Researcher: The target is the mitochondria-eating protein of Braconidae wasps, possibly just one domain. What is the site like?

Modeller: It is a largely hydrophobic surface of helices, strands and loops. The structures here, and every verdict on whether binding rises, falls or holds, are computed rather than measured.

Researcher: The target sequence is: MSWRIADSIQSARIREALYILSGPVIDINESNSCQLSNEIELCMRRQLATNGFESGTRDVCLRVMSQLLNTLYDYSCISECKQLRTYALASSRLAWTCLANEPPLVLDTIQPSQMYMEFRRDVHTRHPASPNPEGNRIVGVVWPGLRQGNLQGASLYRAVVLTA

Our starting minibinder, the first template, is: GDKAESFELMLKELVKGSSNEDIKKVFADNFKDVKKLPKGNKKVRKELAEVLEGAADVFDSIKDPKTKKMLLAMLLLIFGDYDQ

Structure prediction before any mutation:
């Protein structure tokens, strides 16, 4: 939730700012990315990471909690848990910072193709509760990792995985 | 399977064999890699530490094993991309 919502809010703020500065833009992919448009976006991501941080992360956290409560309305006692709200804010702050980073940091989480991935010590760590703690086949991601730039980037935090 | 089936399998295996201390220990051991980050990632390291500490605090607030599985699901839904 936090990463998807943070990306949505950041992208919307950048799009609105570009609209105010430059007017309507025809939908043009990276080729419309004349050098100036990319430079403006980078400058705006720096503003989001600094002056936009507190308001942006608050907005992310509010949407995360709202979606969680709508999904889990049967667990209303959880909505009163201060620890969960503190965690949601911490998660929103991290997601916002990572997406505004240069280069962006990405989550290394369960992908459909990961059911066939081999364990790699440089980017994964085994959970002791794995079906086979010495196995080399990944059967799940307990906790996502962080990669620099893309999923082939350097590991900043190894994904915690279940092996078989 | 799809993402939902993989998530359920992960939760089943994790709850079956893990204590709260095992989970926290794995996060603490993985956090050592974050300490190796260049100084330019200092904010990321601090905020990741806050996430991990927040997760531990949530996990410590719940005693019931059934709630533990649900709690872990919520922590992963909040942080990860499992809600798609």
């Amino acid at each position: 939730m936090s990463w998807r919502i943070a990306d949505s809010i950041q992208s919307a703020r950048i799009r609105e700012a570009l609209y105010i500065l430059s007017g309507p833009v025809i939908d043009i992919n990276e080729s419309n990315s004349c050098q100036l448009s990319n430079e403006i976006e980078l400058c705006m991501r720096r503003q989001l990471a600094t002056n936009g941080f507190e308001s942006g992360t608050r907005d992310v956290c509010l949407r995360v909690m709202s979606q969680l409560l709508n999904t889990l309305y049967d667990y209303s006692c959880i909505s009163e848990c201060k620890q969960l709200r503190t965690y949601a804010l911490a998660s929103s702050r991290l997601a916002w910072t990572c997406l505004a980073n240069e280069p962006p940091l990405v989550l290394d989480t369960i992908q459909p193709s990961q059911m066939y991935m081999e364990f790699r010590r440089d980017v994964h760590t085994r959970h002791p509760a794995s079906p086979n703690p010495e196995g080399n086949r990944i059967v799940g991601v307990v906790w996502p990792g962080l990669r620099q730039g893309n999923l082939q980037g350097a590991s900043l935090y190894r994904a915690v995985v279940l092996t078989a | 399977g799809d993402k939902a089936e993989s998530f359920e399998l992960m939760l089943k295996e994790l709850v079956k064999g893990s204590s709260n201390e095992d989970i926290k220990k794995v996060f603490a051991d993985n956090f050592k890699d974050v300490k190796k980050l260049p100084k330019g990632n200092k904010k990321v390291r601090k905020e990741l530490a806050e996430v991990l500490e927040g997760a531990a605090d949530v996990f410590d607030s719940i005693k019931d094993p059934k709630t533990k599985k649900m709690l872990l699901a919520m922590l992963l839904l909040i942080f990860g991309d499992y809600d798609q």

What do the binder replacements D57E and F79I do together?

Modeller: Binder Asp57 grazes target Gln83, while Phe79 lies against target Leu94, Leu107, Trp143 and Pro144 and makes a backbone hydrogen bond to Trp3. Predicted binding is unchanged. Glu57 stays peripheral and Ile79 keeps only Pro144, so the ring seems dispensable here.

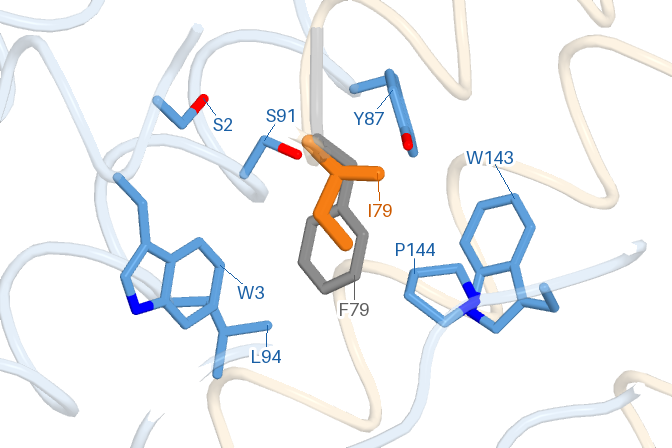
F79I near target Leu94, Trp143 and Pro144, with the old side chain gray, the new one orange and target residues blue. The close-ups each come from a single predicted structure, whose polar contacts are dashed; a bond that most other predictions lack is treated as absent in the text.

Researcher: And L77Y?

Modeller: Leu77, in the binder's fourth helix, pairs backbone to backbone with target Met1. Predicted affinity holds steady. Tyrosine keeps that bond, meets target Leu68 and hydrogen-bonds to Thr71, but losses elsewhere may offset this.

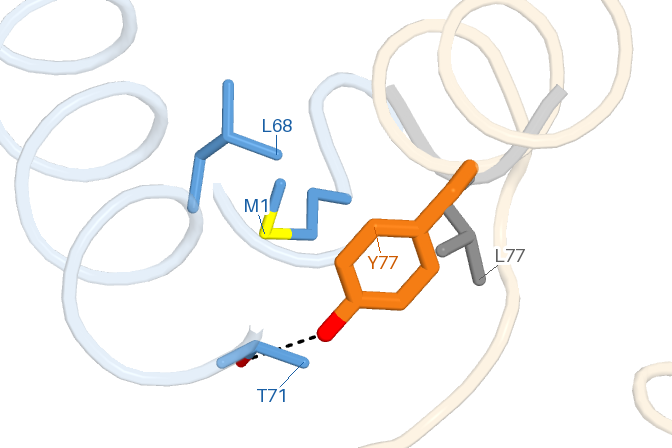
L77Y with target Met1, Leu68 and Thr71.

Researcher: What about L9K with V58E?

Modeller: Binder Leu9 brushes target Val139, and Val58 rests on target Gln83 and Leu84. This mutant is predicted to bind worse. Lys9 finds no lasting partner, while Glu58 hydrogen-bonds to the backbone of Leu84. Charge beside hydrophobic residues may be costly, though either replacement could be responsible.

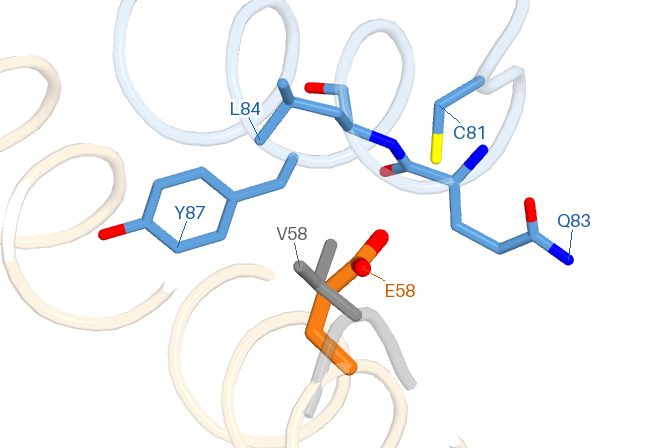
V58E with target Gln83, Leu84 and Tyr87.

Researcher: How do L37A and V44I fare?

Modeller: Leu37, in a binder loop, touches target Leu156, and Val44 in the third helix touches target Leu105. Predicted binding stays level. Ala37 nearly loses its partner while Ile44 adds target Thr97 and Asn101, so the effects may cancel.

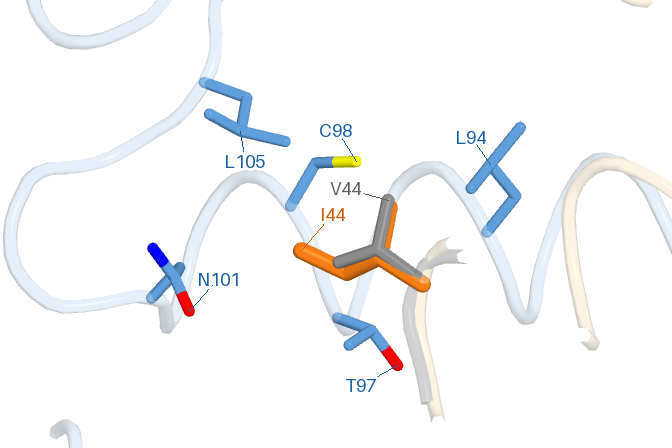
V44I with target Thr97, Asn101 and Leu105.

Researcher: What happens with M74A and I78V?

Modeller: Binder Met74 contacts target Leu72 and Ile78. The binder's own Ile78 hydrogen-bonds to target Ser2 and nestles among Val64, Leu68, Leu84, Tyr87 and Ala88. Predicted affinity increases, making this mutant the template. Val78 keeps all but Leu84, which Ala74 now meets along with Leu68. Smaller side chains may seat the fourth helix more snugly, but their contributions cannot be separated.

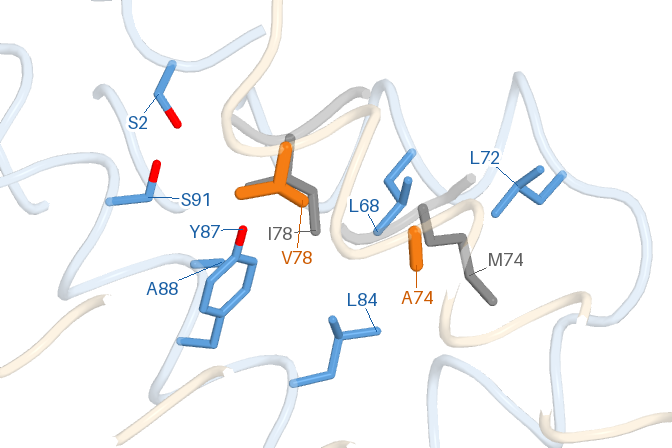
I78V and M74A with target Ser2, Leu68, Leu72, Leu84 and Tyr87.

Researcher: What does E8F do?

Modeller: Glu8, in the binder's first helix, has no stable partner on the target. Predicted binding is about the same. Phenylalanine finds none either, so the position probably lies outside the interface.

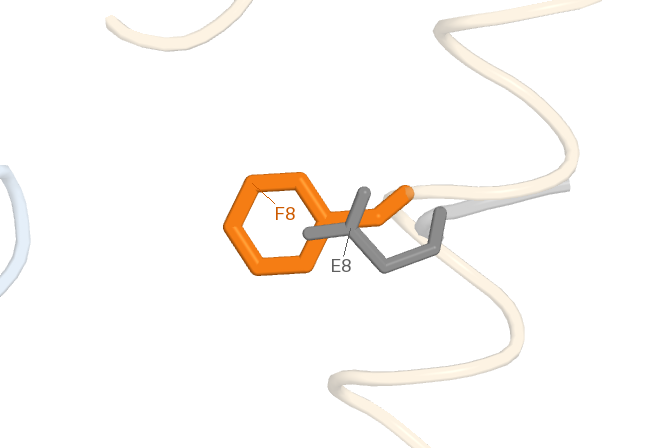
E8F, with no target residue near enough to draw.

Researcher: And M10V?

Modeller: Binder Met10 lies on target Val141, Val142 and Leu162. The replacement is expected to help, and it joins the template. Valine contacts Gly140, Val142 and Leu162, while binder Ser6 gains a hydrogen bond to the backbone of target Val139. The shorter side chain plausibly lets the first helix settle against this strand.

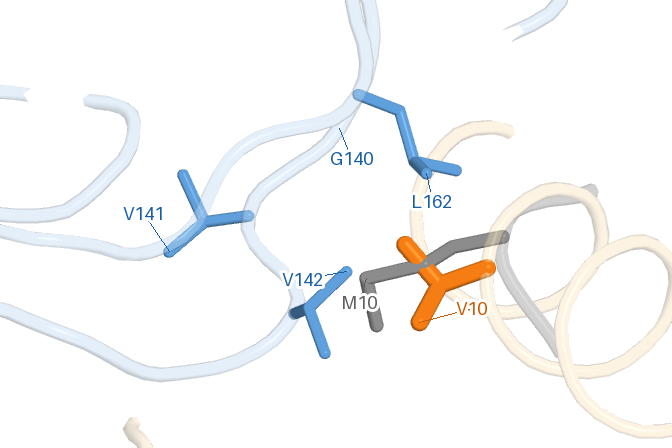
M10V with target Gly140, Val141, Val142 and Leu162.

Researcher: How about E13I?

Modeller: Binder Glu13 leans on target Leu162. Predicted affinity barely moves. Isoleucine adds target Ala129 and Pro131, but binder Ser6 loses its hydrogen bond, perhaps an even trade.

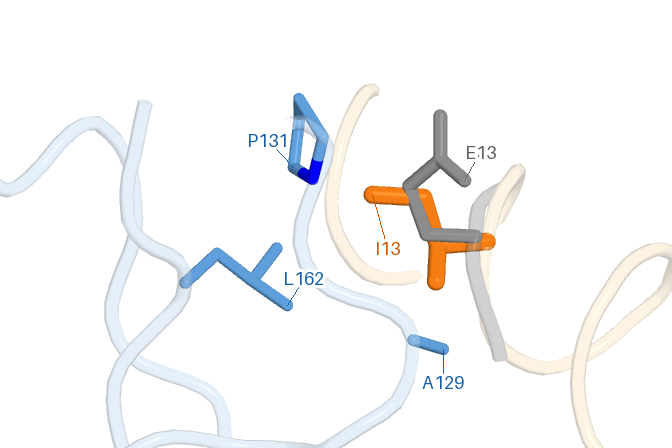
E13I with target Ala129, Pro131 and Leu162.

Researcher: What comes of S18L?

Modeller: Ser18, in a binder loop, skims target His127 and Ala129. Predicted binding is reduced. Leucine reaches Ala129, but binder Ser6, Leu9 and Val10 lose contacts with target Val139 and Gly140. The extra bulk may nudge the first helix off that strand.

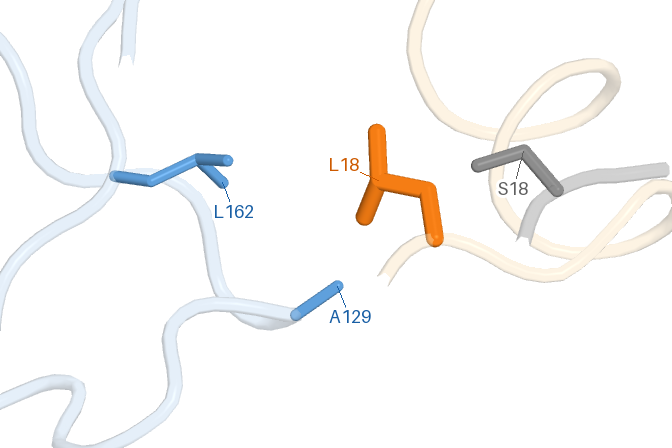
S18L near target Ala129 and Leu162, with the old binder laid onto the new pose.

Researcher: Suppose we combine E47R and F79A?

Modeller: Binder Glu47 touches target Arg93 and Leu94 and hydrogen-bonds to Thr97. Phe79 contacts target Trp3, Leu94, Trp143 and Pro144. The mutant is predicted to bind about as well as the template. Arg47 keeps those contacts and adds target Phe53, despite the like charge of Arg93, while Ala79 retains only Trp143. Reach may matter more than charge at 47, and the ring again looks optional.

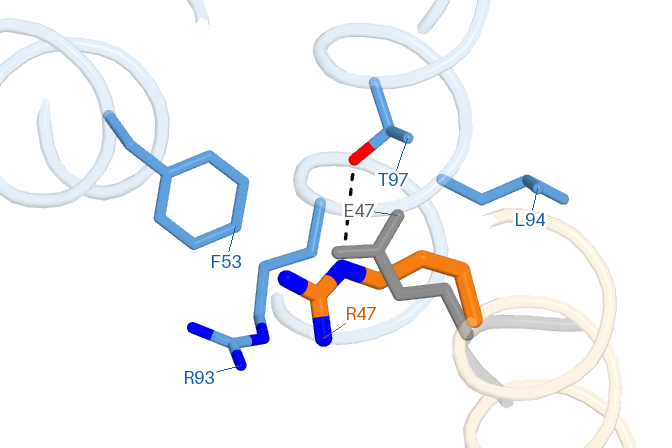
E47R with target Phe53, Arg93, Leu94 and Thr97.

Researcher: What about D22E, G54A and T67E together?

Modeller: Binder Asp22 has no lasting contact, Gly54 grazes target Gln83 and Tyr87, and Thr67 touches target Cys77. The mutant is predicted to bind better and becomes the template. Glu22 reaches target Pro128, Ala54 rests on Thr86 and Tyr87, and Glu67 stays on Cys77. Alanine may fill a gap and steady the third helix, though no replacement can be credited alone.

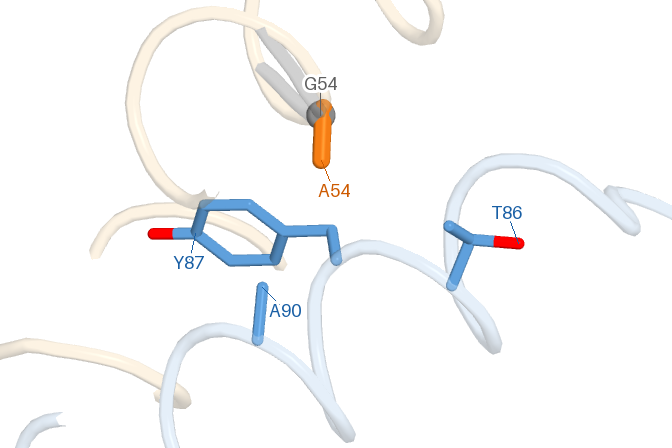
G54A with target Thr86, Tyr87 and Ala90.

Researcher: And K43F with A55Q?

Modeller: Binder Lys43 lies along target Phe53 and Thr97, and Ala55 touches target Tyr87. Predicted binding is essentially unchanged. Phe43 makes little contact. Gln55 reaches target Trp143, but binder Val51 and Leu52 lose it, suggesting that contacts are merely redistributed.

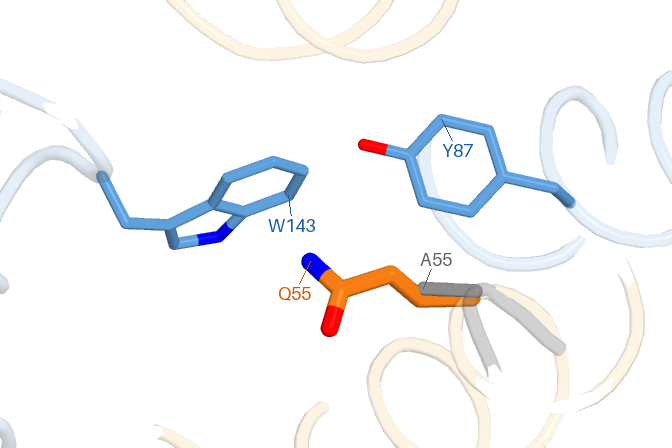
A55Q with target Tyr87 and Trp143.

Researcher: How do L14Q and F79I fare?

Modeller: Binder Leu14 sits against target His127 and Val142, and Phe79 against target Leu94, Trp143 and Pro144. Predicted affinity decreases sharply. Gln14 hydrogen-bonds to the backbone of target Val141 but leaves His127, Ile79 loses Leu94, and binder Ser6 loses its hydrogen bond. Since earlier mutants tolerate smaller residues at 79, a polar group in Leu14's hydrophobic niche is the likelier cause, though it is never tested alone.

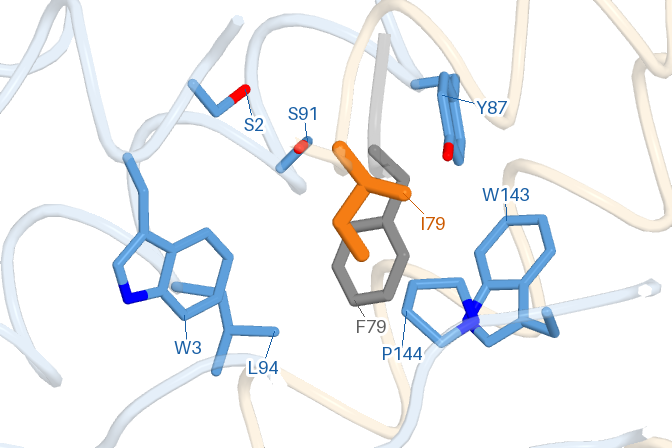
F79I with target Leu94, Trp143 and Pro144.

Researcher: What does N30E do?

Modeller: Asn30, in the binder's second helix, hydrogen-bonds to target Thr125 and the backbone of Arg158, and touches Tyr157 and Val160. Predicted affinity is preserved. Glutamate forms a salt bridge with Arg158 but gives up Thr125 and Val160, apparently an even exchange.

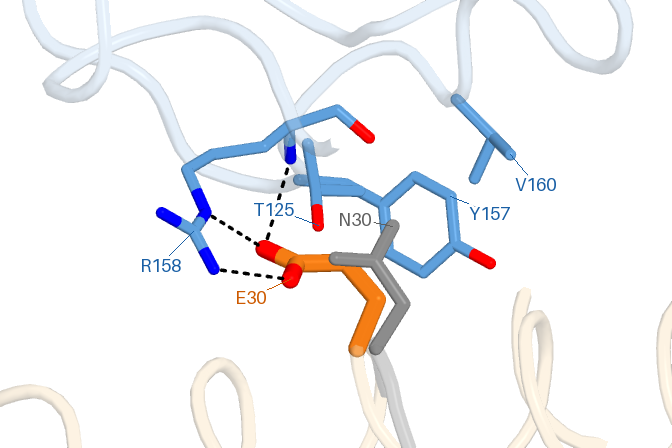
N30E with target Thr125, Tyr157, Arg158 and Val160.

Researcher: And E13I paired with L75I?

Modeller: Binder Glu13 now touches target Pro131 and Leu162, while Leu75 rests on target Tyr87 and hydrogen-bonds to it through the backbone. Predicted binding hardly shifts. Ile13 adds target Ala129, and Ile75 adds Trp143 while keeping that bond. Extra hydrophobic contact here seems to offer little.

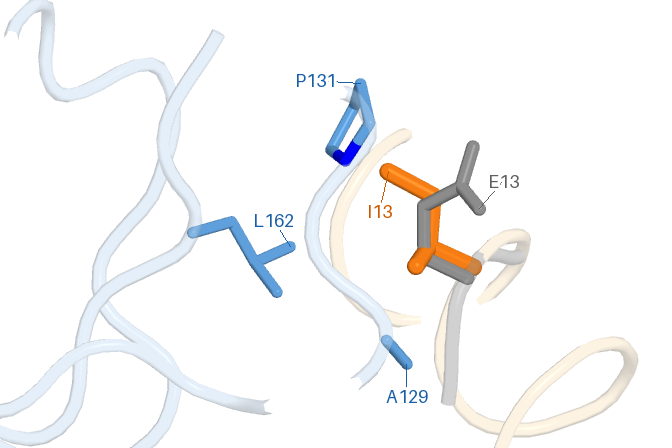
E13I with target Ala129, Pro131 and Leu162.

Researcher: What about I23N, V34I and L75M?

Modeller: Binder Ile23 brushes target His127, Val34 touches target Leu156 and Tyr157, and Leu75 holds target Tyr87. Together they are expected neither to help nor to hurt. Asn23 hydrogen-bonds to His127, while Ile34 and Met75 keep the old partners, as suits conservative replacements. Hydrogen bonds lost at binder Ser6 and Phe27 may offset the gain.

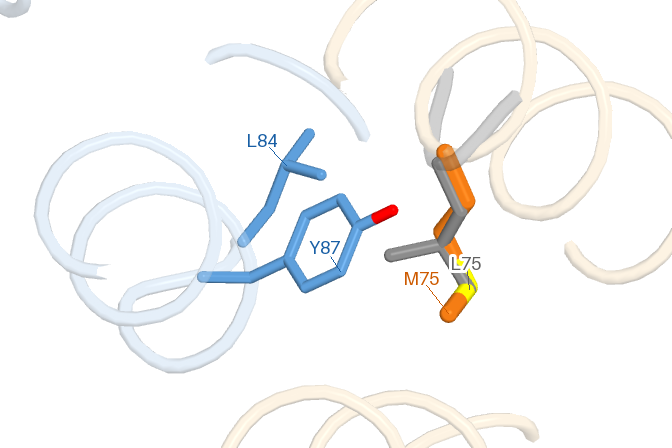
L75M with target Leu84 and Tyr87.

Researcher: Which design comes out best?

Modeller: The template carrying M10V, D22E, G54A, T67E, M74A and I78V. It is predicted to bind far better than the start, with a confidently modelled interface.

Its sequence is: GDKAESFELVLKELVKGSSNEEIKKVFADNFKDVKKLPKGNKKVRKELAEVLEAAADVFDSIKDPKEKKMLLAALLLVFGDYDQ

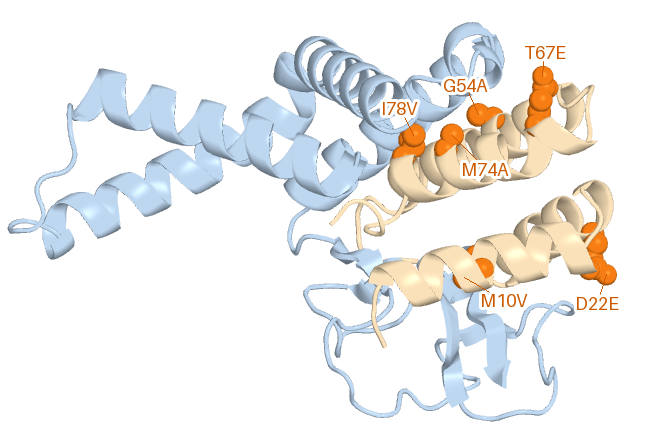
The final complex, with the target pale blue, the binder pale orange and side chains that differ from the start as orange spheres.

Researcher: So what does this target want from a binder?

Modeller: The predictions favor close hydrophobic fit, often from small side chains. Against target Val142, that means valine at binder position 10 and probably leucine at 14. Around target Leu68, Leu84 and Tyr87, it means Ala54, Ala74 and Val78, each favored as part of a combination.

The modelled interface also rests on binder Phe27, Val51 and Leu52 around target Trp143, and on backbone bonds from binder positions 77, 78 and 80 to target Met1 and Ser2. Binder Asp33 and Asp83 supply salt bridges to target Arg158 and Arg4. None of those contacts is tested by removing it directly.

Binder positions 8, 13, 30 and 77 tolerate the replacements tried, and 79 seems not to need a ring. The predictions argue against bulk at 18 and, less certainly, a polar residue at 14 or charges at 9 and 58 together.